# Fitting an antibody Fv to the flagellar protein FliS

The surface this antibody covers on FliS, a flagellar protein from Rhodothermales, is mostly helical. Leucine, valine and alanine side chains offer hydrophobic footing, interspersed with charges of both signs and a few loop residues.

Target sequence: MSTVHPMRKYQEQAVLSASPEQLILKLYDLGIAACRRNDRPKVRAVLVELMSALNFEAGGELAERLYALYEFCLRESAIGDIAVVQRILEGLREAWHEGVVMARAA

Starting Fv: VH: EVQLVQSGAEVKKPGSSVKVSCKASGGSIRNPRFSWVRQAPGQGLEWMGAILPIFGRINYAQKFQGRVTITADESTSTAYMELSSLRSEDTAVYYCARSEFGGGPFAYWGQGTLVTVSS VL: NFMLTQPHSVSESPGKTVTISCTRSSGSIGYDAFQWYQQRPGSAPTTVIYEDTKRPSGVPDRFSGSIDSSSNSASLTISGLKTEDEADYYCQSFEYRRAIFIFGGGTKLTVL

The predicted pose of the binder on its target:
Amino acid sequence: MSTVHPMRKYQEQAVLSASPEQLILKLYDLGIAACRRNDRPKVRAVLVELMSALNFEAGGELAERLYALYEFCLRESAIGDIAVVQRILEGLREAWHEGVVMARAA
Amino acid sequence: EVQLVQSGAEVKKPGSSVKVSCKASGGSIRNPRFSWVRQAPGQGLEWMGAILPIFGRINYAQKFQGRVTITADESTSTAYMELSSLRSEDTAVYYCARSEFGGGPFAYWGQGTLVTVSS
Amino acid sequence: NFMLTQPHSVSESPGKTVTISCTRSSGSIGYDAFQWYQQRPGSAPTTVIYEDTKRPSGVPDRFSGSIDSSSNSASLTISGLKTEDEADYYCQSFEYRRAIFIFGGGTKLTVL
Repeated sequence: MSTVHPMRKYQEQAVLSASPEQLILKLYDLGIAACRRNDRPKVRAVLVELMSALNFEAGGELAERLYALYEFCLRESAIGDIAVVQRILEGLREAWHEGVVMARAA
Repeated sequence: EVQLVQSGAEVKKPGSSVKVSCKASGGSIRNPRFSWVRQAPGQGLEWMGAILPIFGRINYAQKFQGRVTITADESTSTAYMELSSLRSEDTAVYYCARSEFGGGPFAYWGQGTLVTVSS
Repeated sequence: NFMLTQPHSVSESPGKTVTISCTRSSGSIGYDAFQWYQQRPGSAPTTVIYEDTKRPSGVPDRFSGSIDSSSNSASLTISGLKTEDEADYYCQSFEYRRAIFIFGGGTKLTVL
């Protein structure tokens, strides 16, 4: 039945256990990588997922600002400068990662 | 490796409700988006709604707003779709479908659940 | 919301090329990724094109997707038609402001 290597099974289980914050970091990583290879359809797909993940009720003004920034990136990925999108995603990733680190230390 | 297994066919009377399940094996339902898509006999695909369980986000197509409820149970890796106030035009095959992380296509589809609404 | 309009049916002979159109009724086609699904009778749909032009593993390179901004449409092109390509084909896009998916009406491909 199973020819799955033990390491592969572990990786699948680890993904299943990932926190929401770590999945957002993964989305940023996917978007950044897509920007670097000029894969505009993937950049758009990642941005749409980030927008749909927002919680406006809990996030308030921050969620509104993130939505506006993601929508700007969506336009830039279609008709503008993908390098601008990359820089924005990199900045957001860094800020998000710092927030995750601070939450764990608390 | 990821498989979506849906509950069996159902025969329902008009005015009743149906709840279809979609169990994910080989993966958690937390990470990806699960959509429900139906197809009436001889008709096209119709998106009903989706849940993004890890973020608690649920979206419905306007046509089904108020009649459809989509939920997920993380402990059993199962997504659910409940459609109420059934009518004969709700006779259809109901699919669950999973899009991969990053907003890609519906990469995995369940086998479909036939719901027949007849008096 | 917008609609995705496909021809109801197309037909062509084995070995030939067919193109199935998918026209977006409003708003620019360039903001959302487009997918194409193949559905054979009695089966669940399967992806043949995603993110406008990409093929999943196992999909032959005779399947191709394209976007035409001037006509606000996406297209699925199948070259070297085989009888096994006879199926229903659906385009799909995403309306990001409401986070909803929209399917085209579907196209029945007959290979004569």

Every structure and binding outcome here is a computed prediction, with no measurement behind it. Binder residues are marked VH (heavy chain) or VL (light chain), and unmarked residues belong to FliS. Numbering runs sequentially along each chain rather than following an antibody scheme. Each step makes one or more swaps in the incumbent, the best design so far, and is compared with it.

Step 1. VH Arg57→Tyr is predicted to weaken affinity for FliS. The arginine, in CDR-H2, hydrogen-bonds to the backbone of Ser52 and Leu54 and rests against Ala53. Tyrosine probably cannot reproduce that long, flexible hydrogen-bond donor, though the variant has no reliable placement. The starting design remains the incumbent.

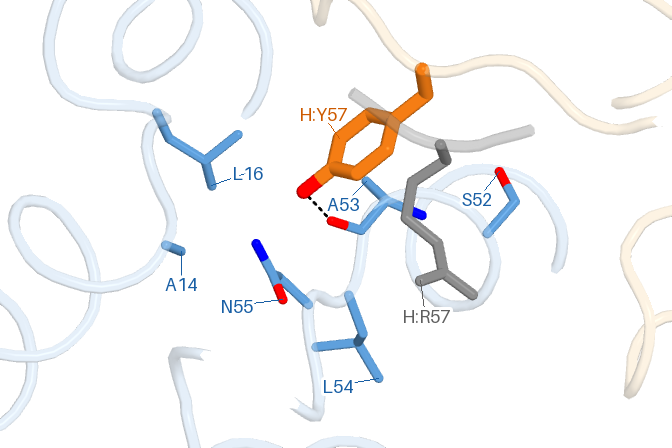
VH Arg57→Tyr near Ser52, Ala53 and Leu54, with the old side chain gray, the new one orange and target residues blue. Only one of the repeated predictions is pictured each time, with dashes for its possible hydrogen bonds; the text goes by what most predictions agree on, which may be fewer bonds.

Step 2. The VH Gly103→Ser/VL Phe94→Leu variant forms a tighter modelled complex than the incumbent. In CDR-L3, leucine keeps phenylalanine's contact with Val48 using less bulk. The CDR-H3 serine, like the glycine, only grazes FliS, while VH Phe101 loses contact with Lys26 and Leu30. These contacts do not explain the gain. Both swaps carry forward.

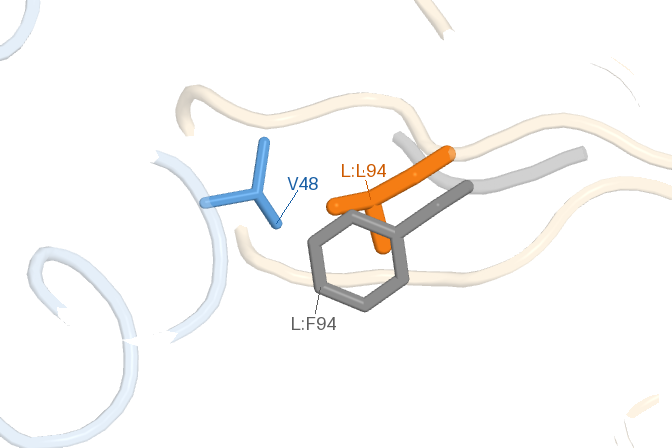
VL Phe94→Leu beside Val48.

Step 3. The affinity of VL Tyr31→Lys/VL Asp52→Tyr/VL Leu94→Ile is estimated to be far lower than the incumbent's. Beforehand, VL Tyr31 lies against Arg75 and Ala78, VL Asp52 forms a salt bridge with Arg44, and VL Leu94 touches Val48. The new arrangement is uncertain, but removing a salt bridge and putting lysine near an arginine are both plausible costs. The swaps are dropped.

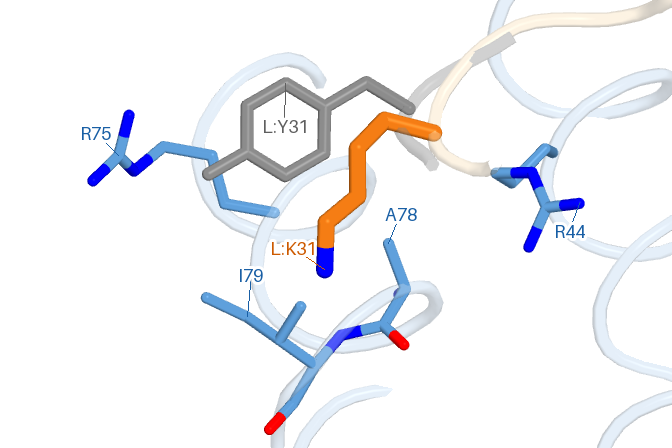
VL Tyr31→Lys, laid onto the earlier pose, near Arg44, Arg75 and Ala78.

Step 4. For VH Ser103→Gly/VL Ala33→Pro/VL Leu94→Phe, the computation gives weaker binding. The CDR-L1 proline reaches Ala45, the phenylalanine still meets Val48, and the glycine makes no lasting contact. Two of these swaps undo step 2, which may account for the loss, but the proline's effect cannot be separated. The incumbent stays.

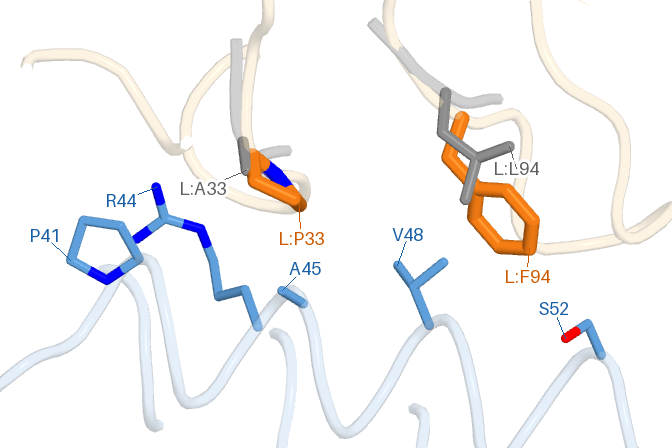
VL Ala33→Pro/VL Leu94→Phe near Arg44, Ala45 and Val48.

Step 5. With VL Glu51→Trp/VL Tyr96→Met, binding is expected to be severely compromised. The glutamate pairs with Lys42, while the tyrosine sits against Met51, Glu71 and Leu74 and hydrogen-bonds to Glu71. No dependable pose emerges, but tryptophan lacks the charge and methionine the ring and hydroxyl, so either could be responsible. Neither is kept.

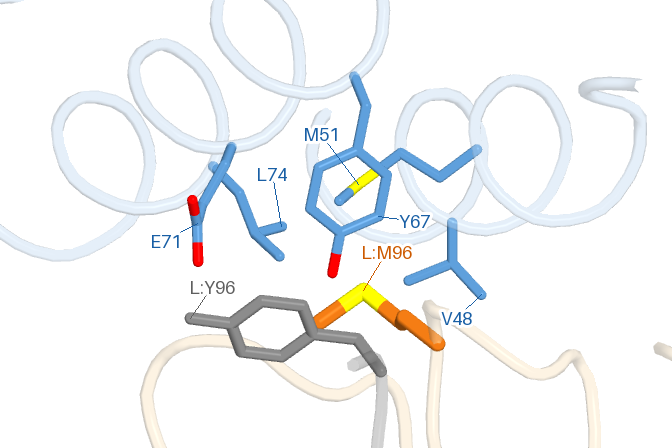
VL Tyr96→Met among Met51, Glu71 and Leu74.

Step 6. VH Arg30→Gly/VL Asp52→Ser/VL Tyr96→Ser is predicted to weaken affinity sharply. The original residues supply, respectively, a hydrogen bond to the Val15 backbone, the Arg44 salt bridge and the packing around Glu71. The variant cannot be placed with confidence, but its small, neutral replacements probably forfeit these interactions. The incumbent stands.

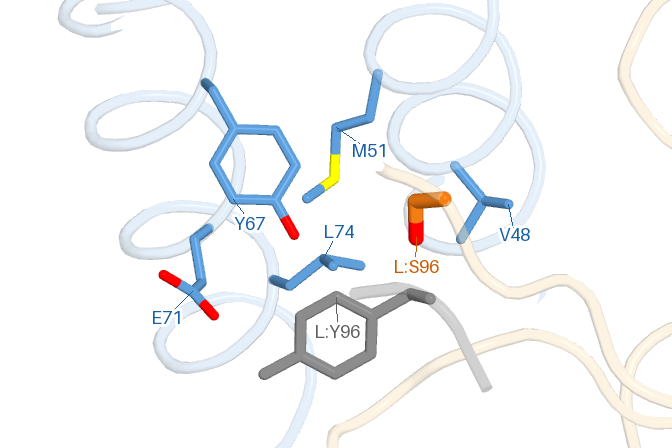
VL Tyr96→Ser among Met51, Glu71 and Leu74.

Step 7. The modelled complex with VH Gly102→His/VL Ala33→Met is about as tight as the incumbent's. Methionine gains contact with Ala45, and VH Phe55 and VH Phe101 add packing on Leu23 and Leu30. However, histidine only brushes FliS, and backbone hydrogen bonds from VH Gly102 to Lys42 and VL Gly30 to Arg44 disappear. Gains and losses may cancel, and neither swap is adopted.

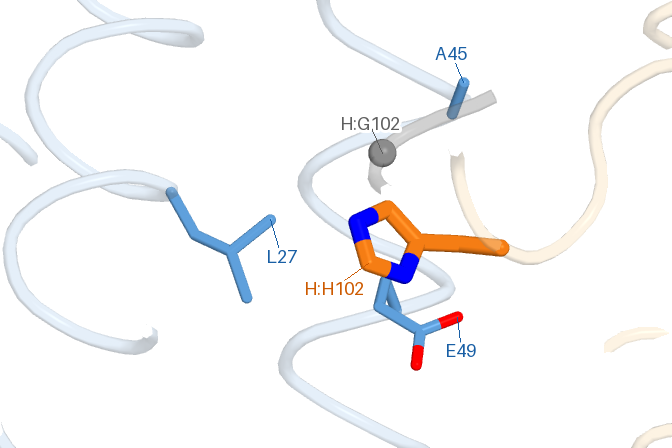
VH Gly102→His near Leu27, Ala45 and Glu49, with the old binder laid onto the new pose.

Step 8. The VL Lys54→Trp variant's affinity is estimated to be far below the incumbent's. This CDR-L2 lysine forms a salt bridge with Asp39, and may also ease the repulsion between Asp39 and nearby VL Glu51. A bulky, neutral ring can do neither, although where it would sit is unclear. The lysine stays.

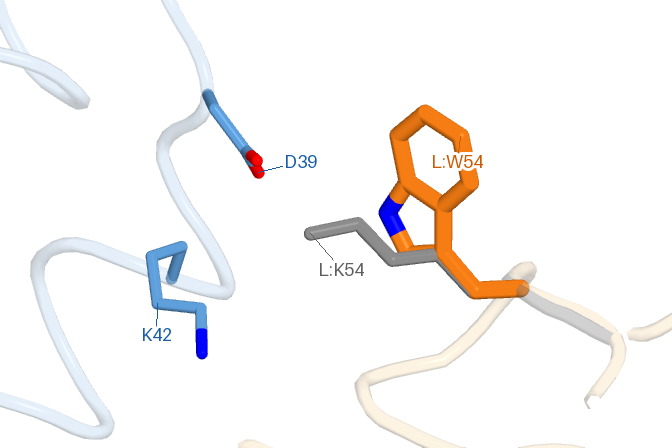
VL Lys54→Trp, laid onto the earlier pose, near Asp39 and Lys42.

Step 9. Computed binding for VH Asn31→Tyr/VH Gly104→Leu/VL Pro56→Ala is tighter. The leucine settles against Ala45, which glycine hardly reaches, and the CDR-H1 tyrosine keeps the Leu23 contact with a larger, more hydrophobic side chain. VL position 56 makes no steady contact either way, and VH Arg57 loses its packing on Ala53. Better hydrophobic burial is a reasonable explanation, though no single swap can be credited. All three carry forward.

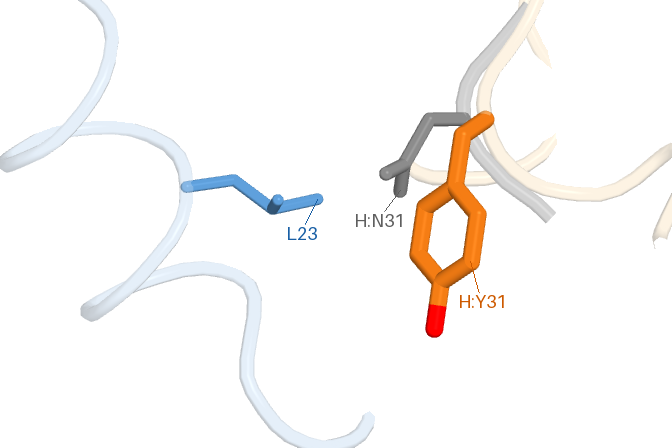
VH Asn31→Tyr beside Leu23.

Step 10. Making VH Arg30→Leu/VH Gly102→Gln/VH Leu104→Arg would be expected to compromise binding badly. VH position 30 has no steady contact before or after. Glutamine trades the backbone hydrogen bond to Lys42 for glancing contacts, and arginine gives up leucine's hold on Ala45. A new bond from VH Ser103 to Lys42 apparently cannot compensate. The swaps are discarded.

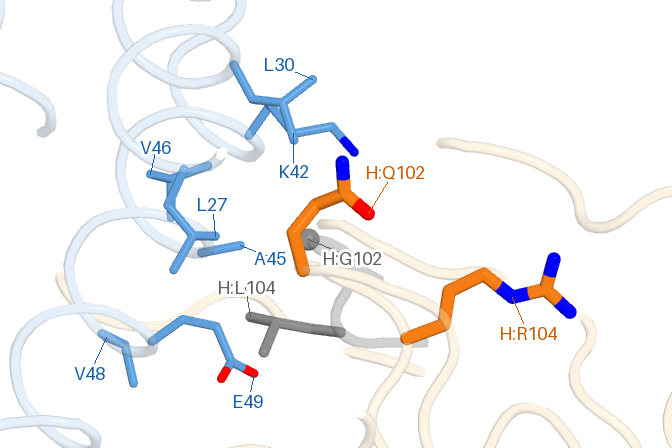
VH Gly102→Gln/VH Leu104→Arg near Lys42, Ala45 and Glu49.

Step 11. VH Ile54→Val/VH Gly102→Asp lowers predicted affinity. Valine still touches Leu23, and aspartate keeps the backbone bond to Lys42 while adding contact with Leu30. The contacts show no obvious loss, though a smaller hydrophobic side chain or a charge pressed against leucine could each be costly. The incumbent is unchanged.

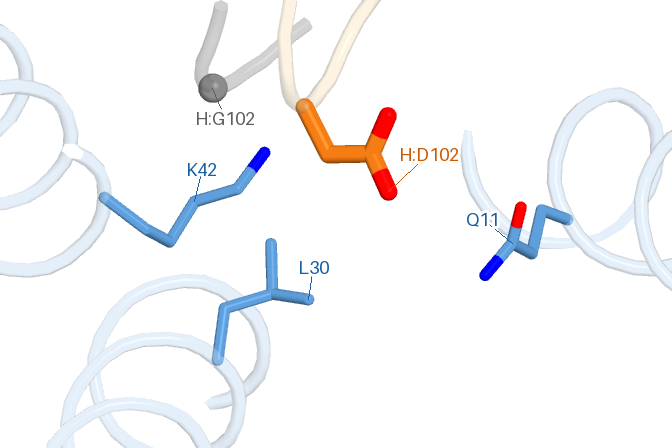
VH Gly102→Asp near Leu30 and Lys42, with the old binder laid onto the new pose.

Step 12. The complex with VH Arg33→Lys/VL Lys54→Tyr/VL Leu94→Phe is modelled as much less tight than the incumbent's. VH Lys33 keeps the hydrogen bond to Ser52 but loses the Glu49 salt bridge, and VL Tyr54 exchanges the Asp39 salt bridge for packing on Pro41. VL Phe94 still meets Val48. The binder shifts, gaining some packing elsewhere but parting VH Leu104 from Ala45. The lost charge pairs are likely contributors, and nothing is kept.

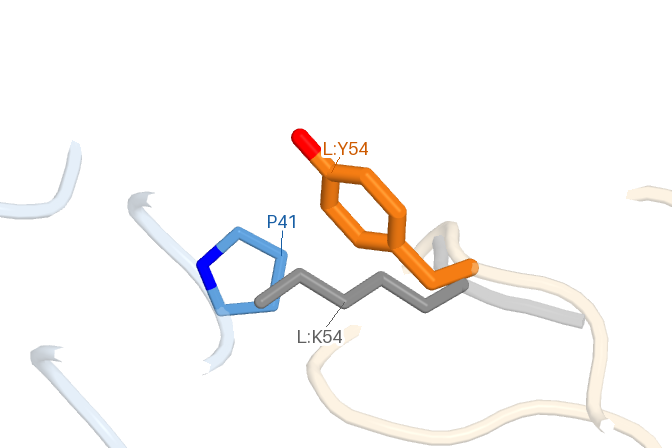
VL Lys54→Tyr beside Pro41, with the old binder laid onto the new pose.

Step 13. Estimated affinity for VH Arg30→Trp/VH Arg33→His/VH Phe101→Glu is much lower than the incumbent's. VH Arg30 has no stable contact to lose, but VH Arg33 pairs with Glu49 and VH Phe101 covers Leu23, Lys26 and Leu27. The variant's pose is unresolved. Mostly neutral histidine is probably a poor partner for Glu49, as is glutamate for the leucines. The incumbent holds.

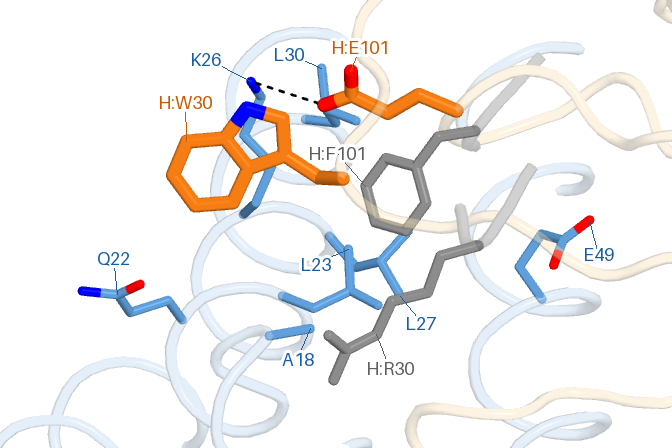
VH Phe101→Glu/VH Arg30→Trp near Leu23, Lys26 and Leu27.

Step 14. For VL Ile100→Val, computed binding is essentially unaltered. Neither side chain at this CDR-L3 position touches FliS consistently, so trimming one carbon presumably matters little. Isoleucine is retained.

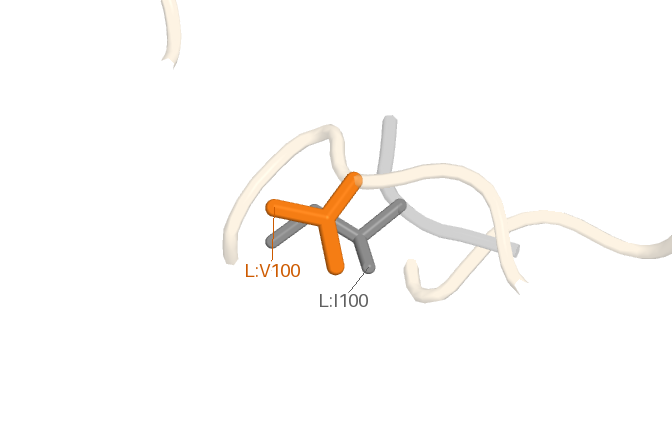
VL Ile100→Val, with no target residue close enough to draw.

Step 15. If VL Asp32→Asn/VL Lys54→Arg were made, binding is predicted to suffer greatly. Arginine preserves the Asp39 salt bridge, but asparagine loses the backbone hydrogen bond to Arg44 and removes a negative charge near it. VL Arg97 also switches partner from Glu71 to Glu64. These seemingly conservative swaps may disturb the wider polar network, and both are dropped.

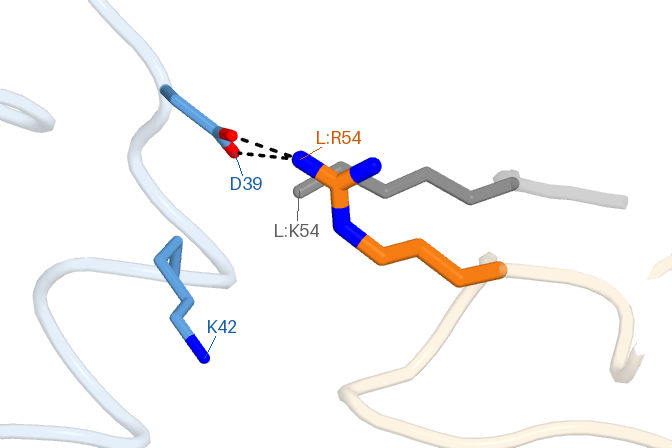
VL Lys54→Arg near Asp39 and Lys42.

Step 16. VL Ala33→Val improves predicted affinity. Alanine only skims Pro41 and Arg44, whereas valine fits against Arg44 and Ala45. Proline and methionine, tried here alongside other swaps, pack only on Ala45, so valine's compact, branched shape may fill the space better. It joins the incumbent.

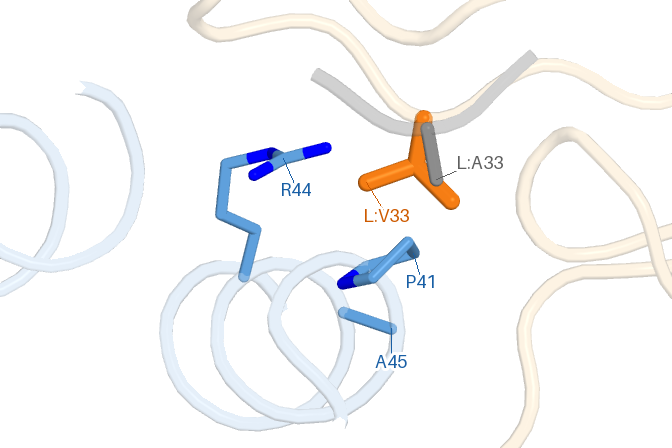
VL Ala33→Val beside Pro41, Arg44 and Ala45.

Step 17. The VL Ala99→Gly complex is modelled as about as tight as the incumbent's. Alanine's faint contact with Ser52 disappears, suggesting that this CDR-L3 methyl group contributes little. The swap is not carried forward.

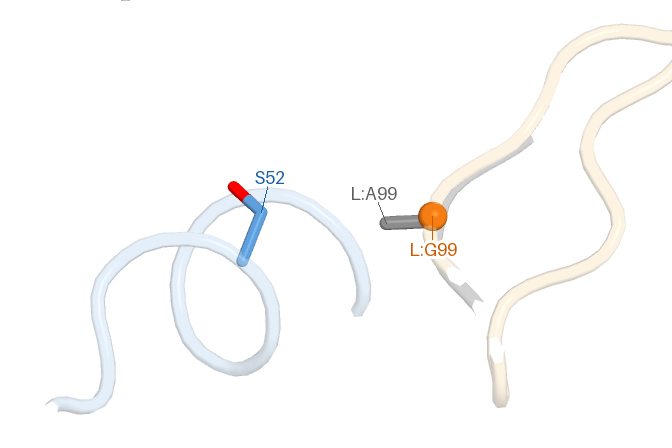
VL Ala99→Gly near Ser52.

Step 18. The affinity of VH Leu52→Arg/VL Asp32→Ser is estimated to be close to the incumbent's. Serine keeps the backbone bond to Arg44, so that bond does not require aspartate. Arginine turns a marginal contact into a salt bridge with Glu49, perhaps adding little because VH Arg33 already pairs there. The incumbent stays.

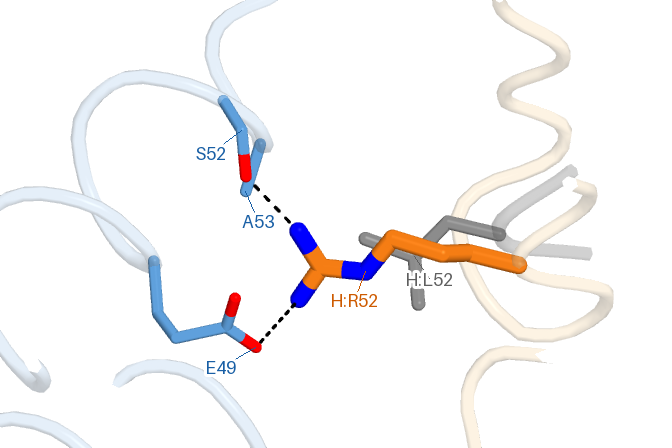
VH Leu52→Arg near Glu49, Ser52 and Ala53.

The best design overall is the one from step 16, carrying VH Asn31→Tyr/VH Gly103→Ser/VH Gly104→Leu/VL Ala33→Val/VL Pro56→Ala/VL Phe94→Leu. It is predicted to bind far better than the start, with a confidently modelled interface.

Final Fv: VH: EVQLVQSGAEVKKPGSSVKVSCKASGGSIRYPRFSWVRQAPGQGLEWMGAILPIFGRINYAQKFQGRVTITADESTSTAYMELSSLRSEDTAVYYCARSEFGSLPFAYWGQGTLVTVSS VL: NFMLTQPHSVSESPGKTVTISCTRSSGSIGYDVFQWYQQRPGSAPTTVIYEDTKRASGVPDRFSGSIDSSSNSASLTISGLKTEDEADYYCQSLEYRRAIFIFGGGTKLTVL

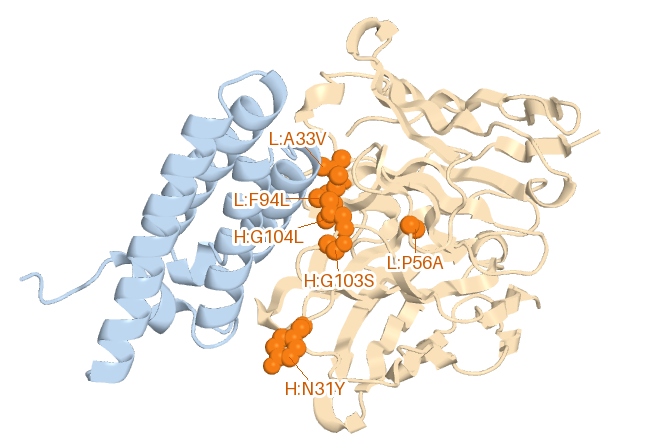
The whole final complex, with FliS pale blue, the binder pale orange and side chains that differ from the start as orange spheres.

The predictions favor a binder that covers the hydrophobic surface of FliS while pairing with the surrounding charges. VH Tyr31, VH Ile54, VH Phe55 and VH Phe101 supply aromatic or aliphatic cover around Leu23 and Leu27. Around Ala45 and Val48, the favored side chains are aliphatic: VH Leu104, VL Leu94 and VL Val33, with only the valine's benefit shown in isolation. VL Tyr96 offers both a ring for Met51 and Leu74 and a hydrogen bond for Glu71.

The favored charge pairs are VH Arg33 with Glu49, VL Glu51 with Lys42, VL Asp52 with Arg44, VL Lys54 with Asp39 and VL Arg97 with Glu71. Single swaps support keeping VL Lys54 and the backbone-binding VH Arg57; the other pairs rest on grouped swaps or modelled contacts alone. The predictions also favor preserving the backbone bonds from VH position 102, where no variant outdoes the glycine design, and VL position 32. They argue against trading salt bridges for aromatic bulk, putting charges on the hydrophobic patches, and assuming that chemically similar swaps are harmless.